The binder covers a surface where the edge of a β-sheet runs alongside helices on its target, an acyl dehydratase from Thermomonosporaceae. It is a minibinder of 82 residues, and it lays its fourth strand along that edge. Every structure and every effect on binding described here is computed, not measured.

The target sequence, which may be one domain of the protein: MSGAPPVEGFTVTPGPVQLFAFSAATWNPHRVHYDADYCREVEDYPGVVVPGPLQGSWLLELAEAWARRAGLRVESIEYRNVRPAFCGAELAVGGRVVQGPPEASLELWVASPDGERHCVAAAHARPPG

The starting binder: MEIPIAAKQVELKNGKIVLLLVYPDPDSDDDGYKVEILLSSKEDDDFPVYKIIIARSDELDKENPDPDDVIELAIKKANEKL

Backbone model:
Amino acid sequence: MSGAPPVEGFTVTPGPVQLFAFSAATWNPHRVHYDADYCREVEDYPGVVVPGPLQGSWLLELAEAWARRAGLRVESIEYRNVRPAFCGAELAVGGRVVQGPPEASLELWVASPDGERHCVAAAHARPPG
Amino acid sequence: MEIPIAAKQVELKNGKIVLLLVYPDPDSDDDGYKVEILLSSKEDDDFPVYKIIIARSDELDKENPDPDDVIELAIKKANEKL
Repeated sequence: MSGAPPVEGFTVTPGPVQLFAFSAATWNPHRVHYDADYCREVEDYPGVVVPGPLQGSWLLELAEAWARRAGLRVESIEYRNVRPAFCGAELAVGGRVVQGPPEASLELWVASPDGERHCVAAAHARPPG
Repeated sequence: MEIPIAAKQVELKNGKIVLLLVYPDPDSDDDGYKVEILLSSKEDDDFPVYKIIIARSDELDKENPDPDDVIELAIKKANEKL
């Protein structure tokens, strides 16, 4: 987008300690977020599910880093979890500018290396003040 | 990834429930705070949508606001926007 820096994505590989700590701090006791045996035996998942709000926190981190470089502040983000993501998976946190400053909007995502999306989001940013 | 220093569930005037997550604000010049106001809502039966709006210490006309000051701002902001 003209006049706006590109979104510089990053990768994460969430581990079990991080998932446990996040679930505890946010009072999210859902068993799929900390109990691998439950996930495999009851839900037929290959492992512990990464909480949706943790993915939201990564997306917000990306949006805030972009906004700092663009001289803006994030006003809001809206996201949807569309496919479970699992502990230990390498995930790409990416995005693109949809509309540049002064009232910018971003499309953001969490995706696996094959491009399959786990979380999709829109963020809005504005000048400070 | 940072862990919030406080979390609080609040019912808004319109009956919606939000989760407030308080963090130190890394973009603050004055060691301020930000509050992420998280609303989950259903767009259909099985797929919640999450929205975050943000309240920050520097939106307050008060020197050295504490986390409770920013929480109060966040509640006001949530009632106005959500």

Each variant is compared with the parent sequence, meaning the best design so far.

Does mutating binder aspartate 44 to glutamate reduce binding to the target?

Result: No, predicted binding holds. This loop position has no lasting contact with the target with either acid, so the extra methylene has little to act on. The parent sequence keeps Asp44.

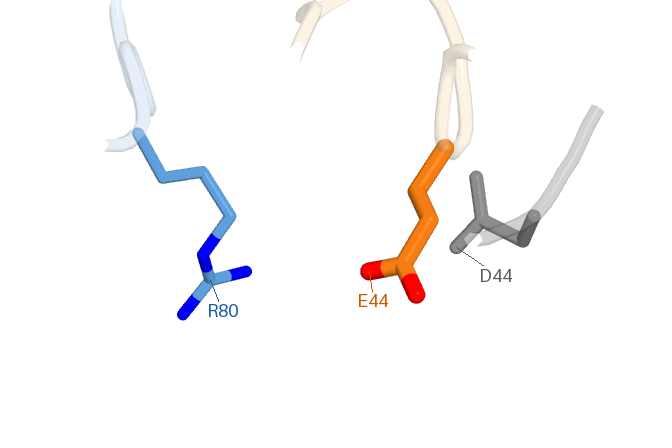
Aspartate 44 to glutamate near target Arg80, with the old side chain in gray, the new one in orange and target residues in blue. The close-ups each come from a single predicted structure, whose polar contacts are dashed; the text goes by what most predictions agree on, which may be fewer bonds.

Does arginine 56 to tyrosine strengthen or weaken the complex?

Result: It strengthens the modelled complex greatly. On the binder's fourth strand, Arg56 forms a salt bridge with target Glu64 but also lies against target Arg73, positive beside positive. Tyr56 gives up the bridge while still resting on Arg73 and hydrogen bonding to the backbone of target Val74. Relief of charge repulsion is the likely benefit. This variant becomes the parent sequence.

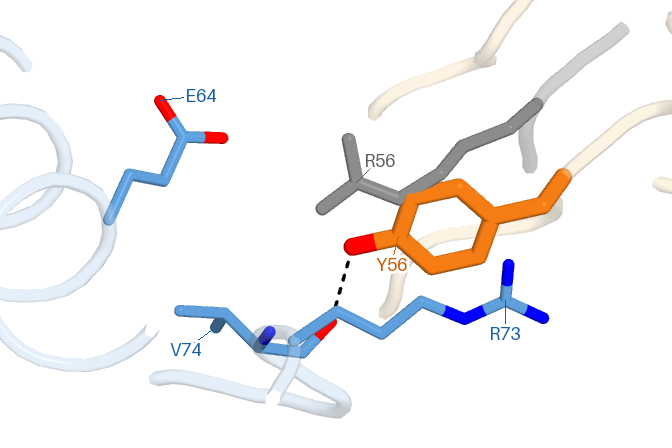
Arginine 56 to tyrosine, with target Glu64, Arg73 and Val74.

Can the alanine 7 to serine variant out-bind the parent sequence?

Result: Yes, it is predicted to. Ala7, on the binder's first strand, has no stable partner, whereas Ser7 hydrogen bonds to target Trp27 and the backbone of target Ala25. A hydroxyl seems to reach these polar groups while adding little bulk. Ser7 is carried forward.

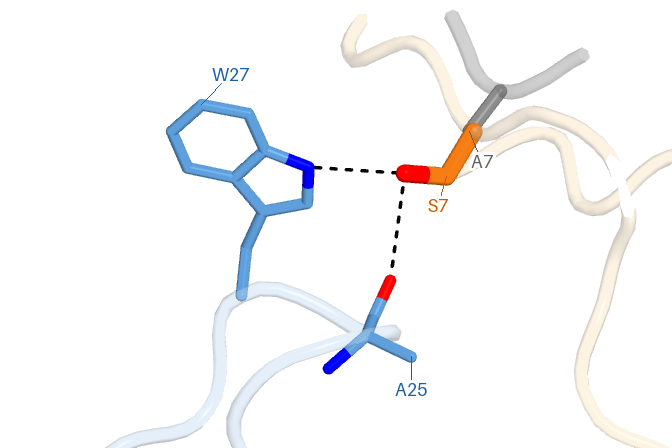
Alanine 7 to serine, with target Ala25 and Trp27.

Does isoleucine 54 to leucine favour binding or disfavour it?

Result: Neither, the prediction suggests. Ile54, on the binder's fourth strand, sits against target Leu60 and Val74. Leucine leans on target Glu75 instead and preserves the backbone hydrogen bond to it. Moving the side chain's branch appears to be an even trade, and Ile54 stays.

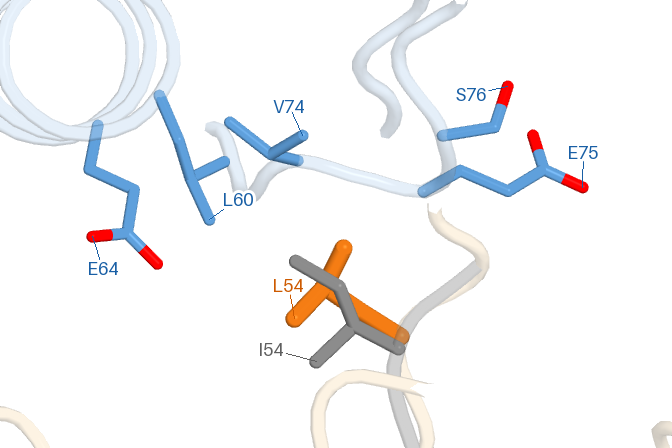
Isoleucine 54 to leucine, with target Leu60, Val74 and Glu75.

What happens to binding in the variant with leucine 19 to tyrosine and isoleucine 54 to proline?

Result: It is predicted to go up. On the binder's second strand, Tyr19 loses leucine's contact with target Thr26. Pro54 still meets target Leu60 and Val74 but, lacking an amide hydrogen, forfeits the backbone bond to Glu75. The binder shifts, bringing its Ile3 onto target Ala21 and Phe22, and its Pro4 onto Phe22. That nonpolar packing may outweigh the losses, though this variant cannot credit either mutation alone. Both enter the parent sequence.

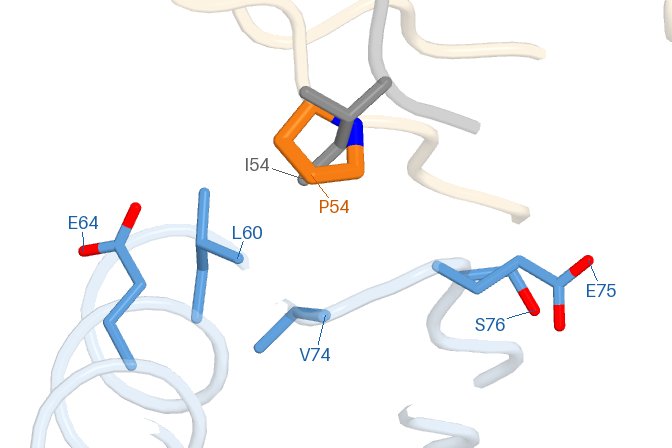
Isoleucine 54 to proline, with target Leu60, Val74 and Glu75.

Does leucine 38 to phenylalanine reduce binding to the target?

Result: Yes, it reduces computed binding. Leu38, on the binder's third strand, touches target Pro53. Phenylalanine reaches target Tyr79 as well, but binder Glu36 stops packing against target Ser57. Perhaps the larger ring disturbs its neighbour's fit. Leu38 is retained.

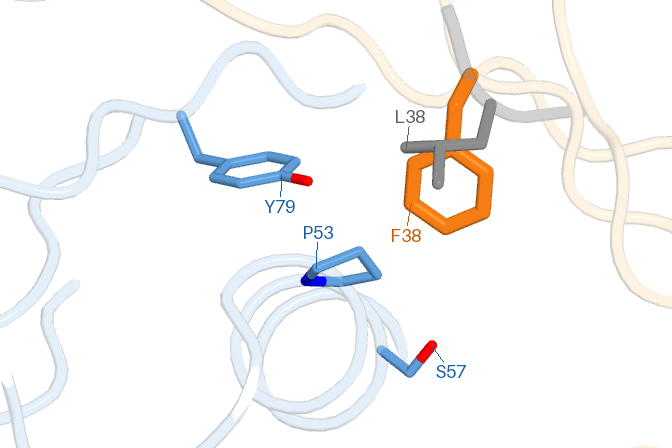
Leucine 38 to phenylalanine, with target Pro53, Ser57 and Tyr79.

Do leucine 21 to alanine and leucine 38 to methionine together strengthen or weaken the complex?

Result: They weaken the predicted complex severely. Leu21, on the binder's second strand, grazes target Phe22, Thr26 and Pro53, and alanine loses that reach. Met38 adds target Tyr79 to its Pro53 contact, while binder Glu36 again loses its packing on target Ser57. A gap at 21, crowding at 38 or both could be responsible. Neither mutation is kept.

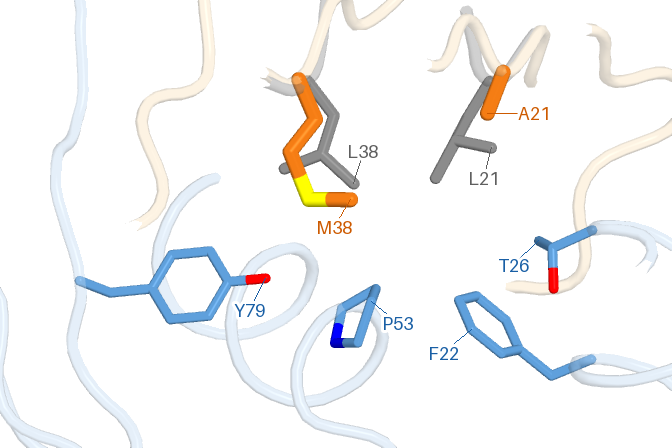
Leucine 21 to alanine and leucine 38 to methionine, with target Phe22, Thr26, Pro53 and Tyr79.

Can aspartate 44 to glutamate, made in the current parent sequence, give a variant that out-binds it?

Result: No, the two tie in predicted binding. Neither acid engages the target from this binder loop, even in the shifted pose, so Asp44 remains.

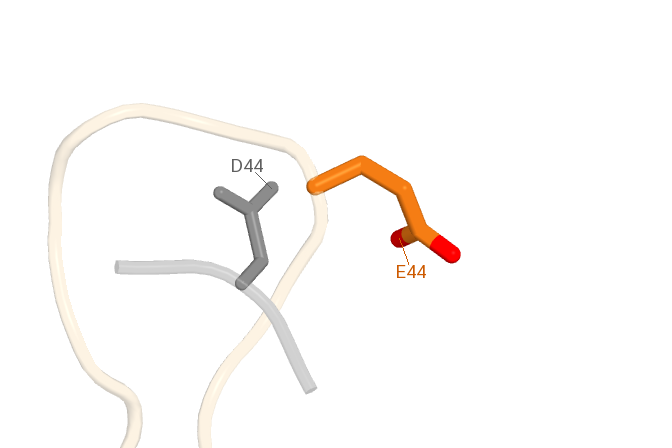
Aspartate 44 to glutamate, with no target residue near enough to draw.

Do leucine 21 to alanine and tyrosine 50 to phenylalanine together favour binding or disfavour it?

Result: They strongly disfavour it in the model. On the binder's fourth strand, Phe50 preserves tyrosine's packing and backbone bond with target Tyr79 but leaves Gly52 and Pro53. Binder Ala21 again has no steady partner, and binder Ile3 and Pro4 come off target Phe22. Suspicion falls on Ala21, shared by two poor variants, but neither isolates it. The parent sequence stands.

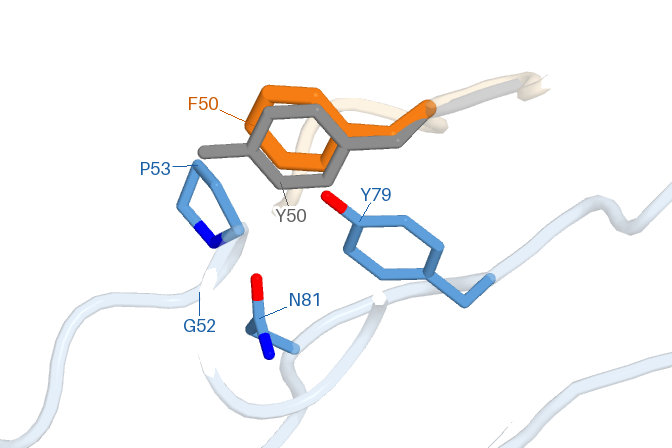
Tyrosine 50 to phenylalanine, with target Gly52, Pro53 and Tyr79.

What happens to binding in the variant with glutamate 2 to isoleucine and glutamate 36 to aspartate?

Result: It is expected to fall sharply. In the binder's opening loop, Glu2 hydrogen bonds to target Trp58 but sits near the like charge of Glu61; Ile2 instead lies against target Ser57 and Trp58. On the third strand, binder Glu36 hydrogen bonds to target Ser57 and rests on it and Leu60, whereas the shorter Asp36 only brushes Leu60. Lost reach is a plausible cause, although the two effects cannot be separated. Both mutations are dropped.

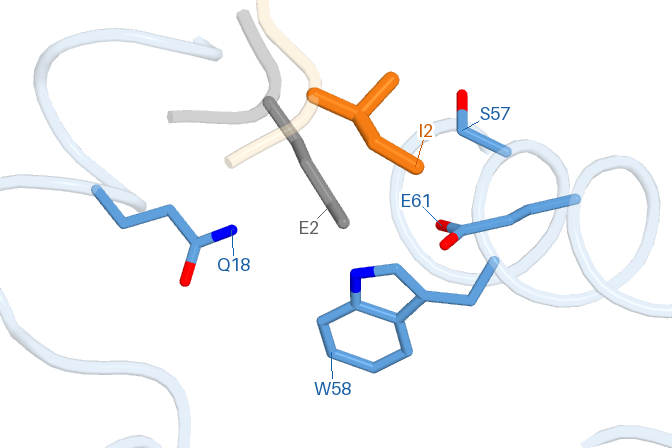
Glutamate 2 to isoleucine, with target Ser57, Trp58 and Glu61.

Does glutamate 36 to asparagine reduce binding to the target?

Result: Yes, predicted binding drops. Binder Asn36 loses the hydrogen bond to target Ser57 and only skims Ser57 and Leu60. Like aspartate, asparagine is a carbon shorter than glutamate, which suggests that a polar group here needs sufficient length behind it. Glu36 stays.

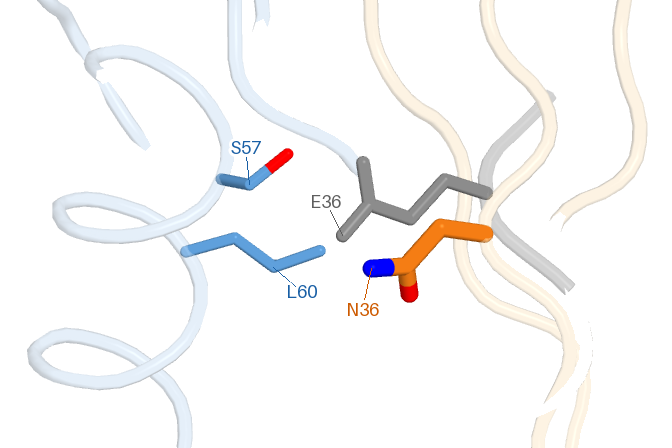
Glutamate 36 to asparagine, with target Ser57 and Leu60.

Does tyrosine 56 to glycine strengthen or weaken the complex?

Result: It weakens the computed complex. In the parent sequence, Tyr56 hydrogen bonds to target Glu64 and lies against Glu64 and Arg73. Glycine does none of this, so the tyrosine appears to contribute more than the absence of a positive charge. It is retained.

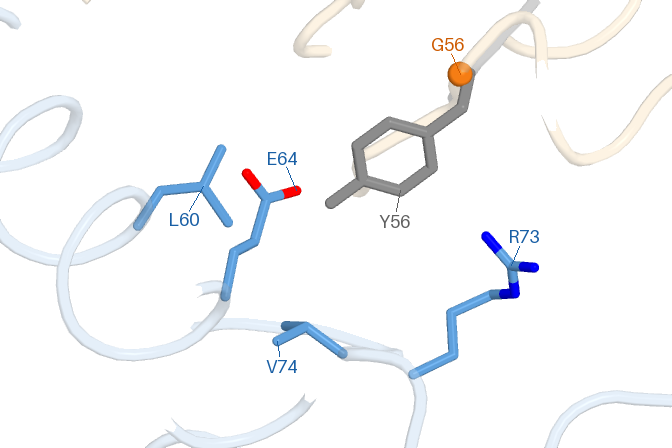
Tyrosine 56 to glycine, with target Glu64 and Arg73.

Can the proline 54 to arginine variant out-bind the parent sequence?

Result: No, it is predicted to fall short. Binder Arg54 touches target Leu60, forms a salt bridge with Glu64 and restores the backbone bond to Glu75. However, it leaves target Val74, and the pose shifts, undoing the contacts of binder Ile3 and Pro4 around target Phe22. Since binder Tyr19 is unchanged, proline seems to be what supports that arrangement. Pro54 stays.

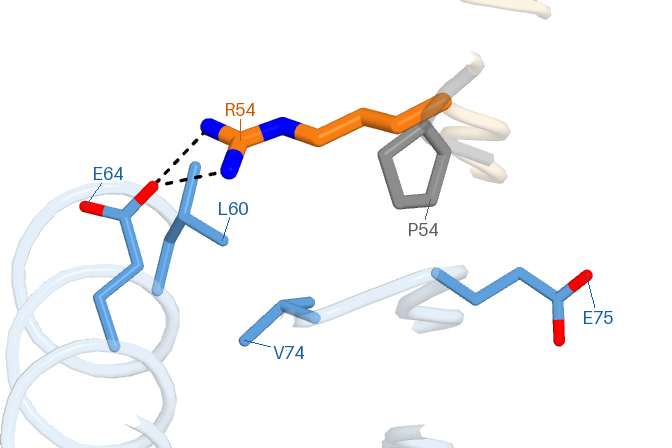
Proline 54 to arginine, the old binder overlaid on the new pose, with target Leu60, Glu64, Val74 and Glu75.

Does tyrosine 56 to arginine favour binding or disfavour it?

Result: It heavily disfavours predicted binding. Binder Arg56 regains its salt bridge with target Glu64, but loses the ring's packing and returns a positive charge to the vicinity of target Arg73. Its penalty is large where glycine's is more moderate, consistent with repulsion adding to the cost of lost packing. Tyr56 remains.

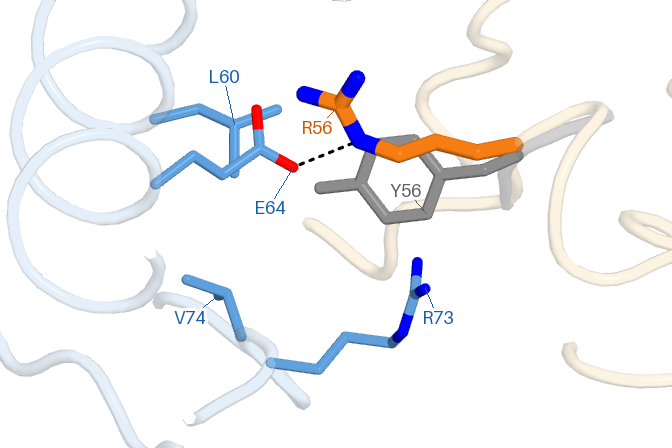
Tyrosine 56 to arginine, with target Glu64 and Arg73.

What happens to binding in the glutamate 2 to tyrosine variant?

Result: It likely stays put, according to the model. Binder Tyr2 exchanges the hydrogen bond to target Trp58 for one to Glu61, removes a like-charge pairing and spreads over target Leu54, Trp58 and Glu61. These contacts do not explain the lack of a gain. The parent sequence keeps Glu2.

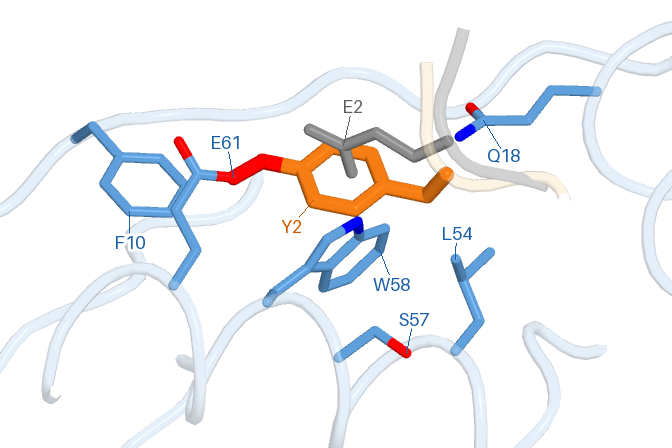
Glutamate 2 to tyrosine, with target Leu54, Trp58 and Glu61.

Do phenylalanine 47 to histidine and proline 54 to asparagine together reduce binding to the target?

Result: Yes, they reduce modelled binding greatly. Phe47, in a binder loop, covers target Asn81, Val82, Arg83 and Pro84; His47 meets Arg80 and Val82 and bonds to the Asn81 backbone. Binder Asn54 swaps packing on target Leu60 and Val74 for hydrogen bonds to the backbone of Val74 and Glu75. The pose moves, and binder Ile3 and Pro4 again leave target Phe22. The polar bonds apparently fail to repay the lost packing, though neither mutation can be singled out. Neither is kept.

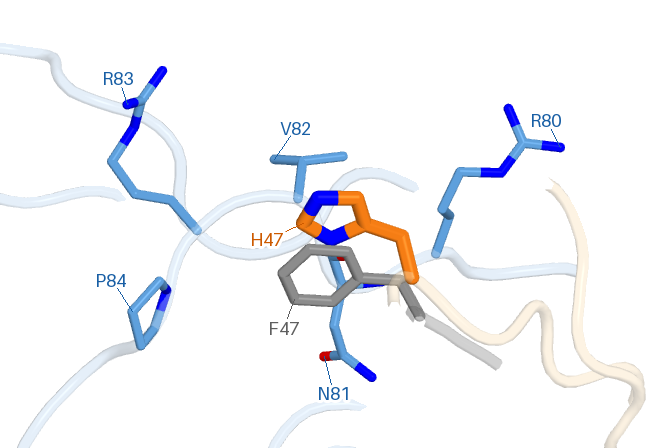
Phenylalanine 47 to histidine, with target Arg80 through Pro84.

Does leucine 21 to glutamine strengthen or weaken the complex?

Result: It weakens the predicted complex by a wide margin. Of leucine's light contacts with target Phe22, Thr26 and Pro53, glutamine keeps only Thr26, and binder Ser7 loses its bond to target Ala25. Here position 21 is tested alone, and it matters despite touching so lightly. Leucine may fill a nonpolar space or support the binder's own fold, roles that suit neither an amide nor a small alanine. Leu21 stays.

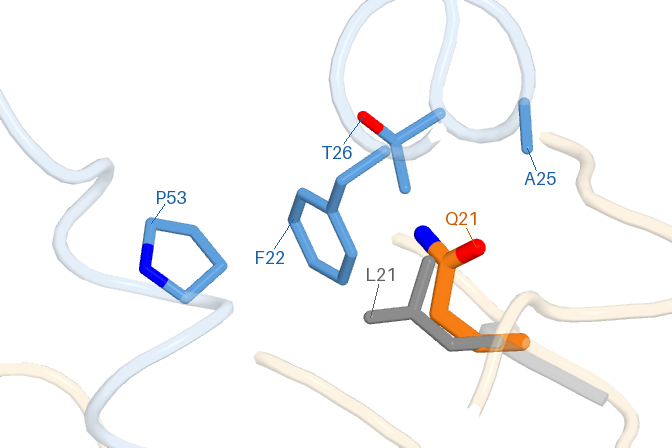
Leucine 21 to glutamine, with target Phe22, Ala25, Thr26 and Pro53.

Can the proline 48 to glutamate variant out-bind the parent sequence?

Result: No, the computed outcome is a tie. Pro48, in a binder loop, lightly brushes target Tyr79, Arg80 and Asn81. Glu48 makes a backbone hydrogen bond with Asn81, a gain perhaps offset by a more flexible loop. Pro48 is retained.

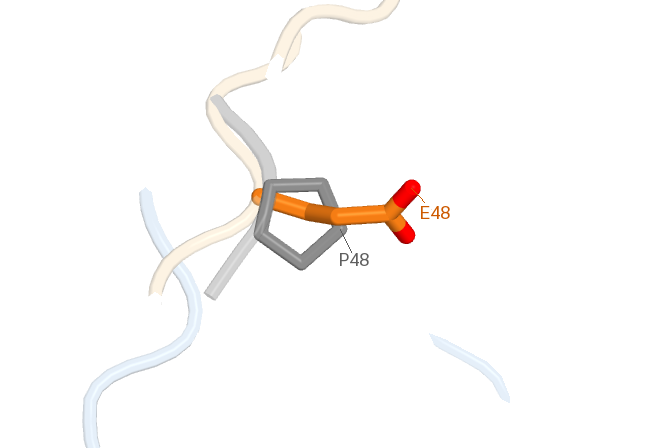
Proline 48 to glutamate, with no target residue near enough to draw.

Does tyrosine 50 to tryptophan favour binding or disfavour it?

Result: Neither, it seems from the prediction. Binder Trp50 covers target Gly52, Pro53 and Tyr79 as tyrosine does, keeps the backbone bond to Tyr79 and adds a hydrogen bond to Asn81. The site apparently accepts the larger ring without rewarding it, and Tyr50 stays.

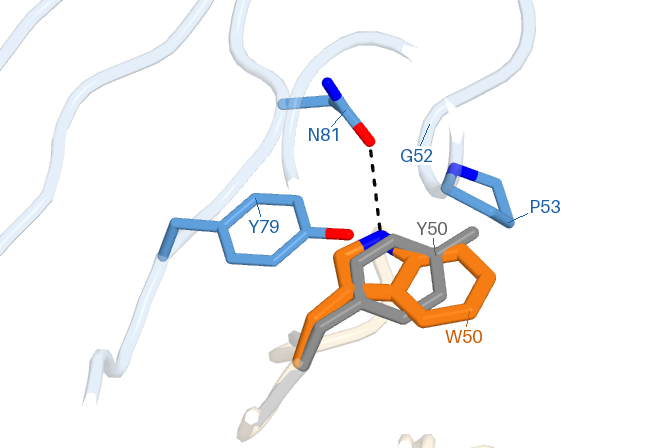
Tyrosine 50 to tryptophan, with target Gly52, Pro53, Tyr79 and Asn81.

The best design overall carries alanine 7 to serine, leucine 19 to tyrosine, isoleucine 54 to proline and arginine 56 to tyrosine, and is predicted to bind far better than the starting binder.

Its sequence: MEIPIASKQVELKNGKIVYLLVYPDPDSDDDGYKVEILLSSKEDDDFPVYKIIPAYSDELDKENPDPDDVIELAIKKANEKL

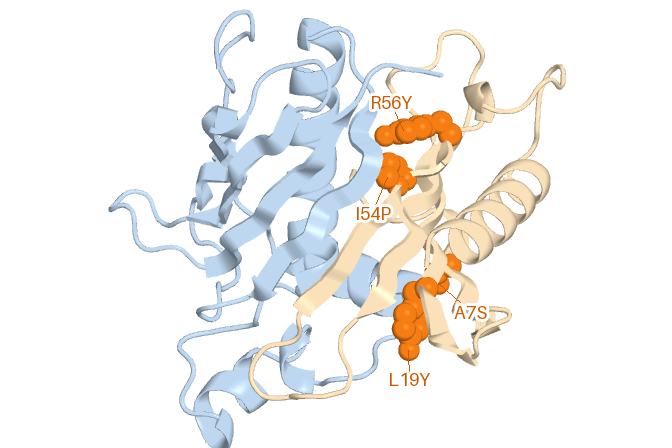
The final complex, target in pale blue and binder in pale orange, with side chains that differ from the start as orange spheres.

What, then, does this target want from a binder? The predictions favour a strand paired with its sheet edge, with binder Tyr50 and Ile52 making backbone bonds to target Tyr79 and Ile77. Along that strand they favour tyrosine or tryptophan at 50, proline at 54 against target Leu60 and Val74, and above all a neutral aromatic, tyrosine, at 56 beside target Glu64 and Arg73. Facing the helices, they favour a small hydroxyl at binder position 7, glutamate's reach at 36, and leucines at 21 and 38, with binder Ile3 and Pro4 resting on target Phe22.

The predictions count against arginine or glycine at binder position 56, arginine at 54, a shortened side chain at 36, a bulky ring at 38 and a polar amide at 21. Binder positions 2, 44 and 48 tolerate the single mutations tried without gaining from them. Throughout, an added salt bridge or hydrogen bond is no guarantee of better predicted binding, especially when it comes at the expense of packing.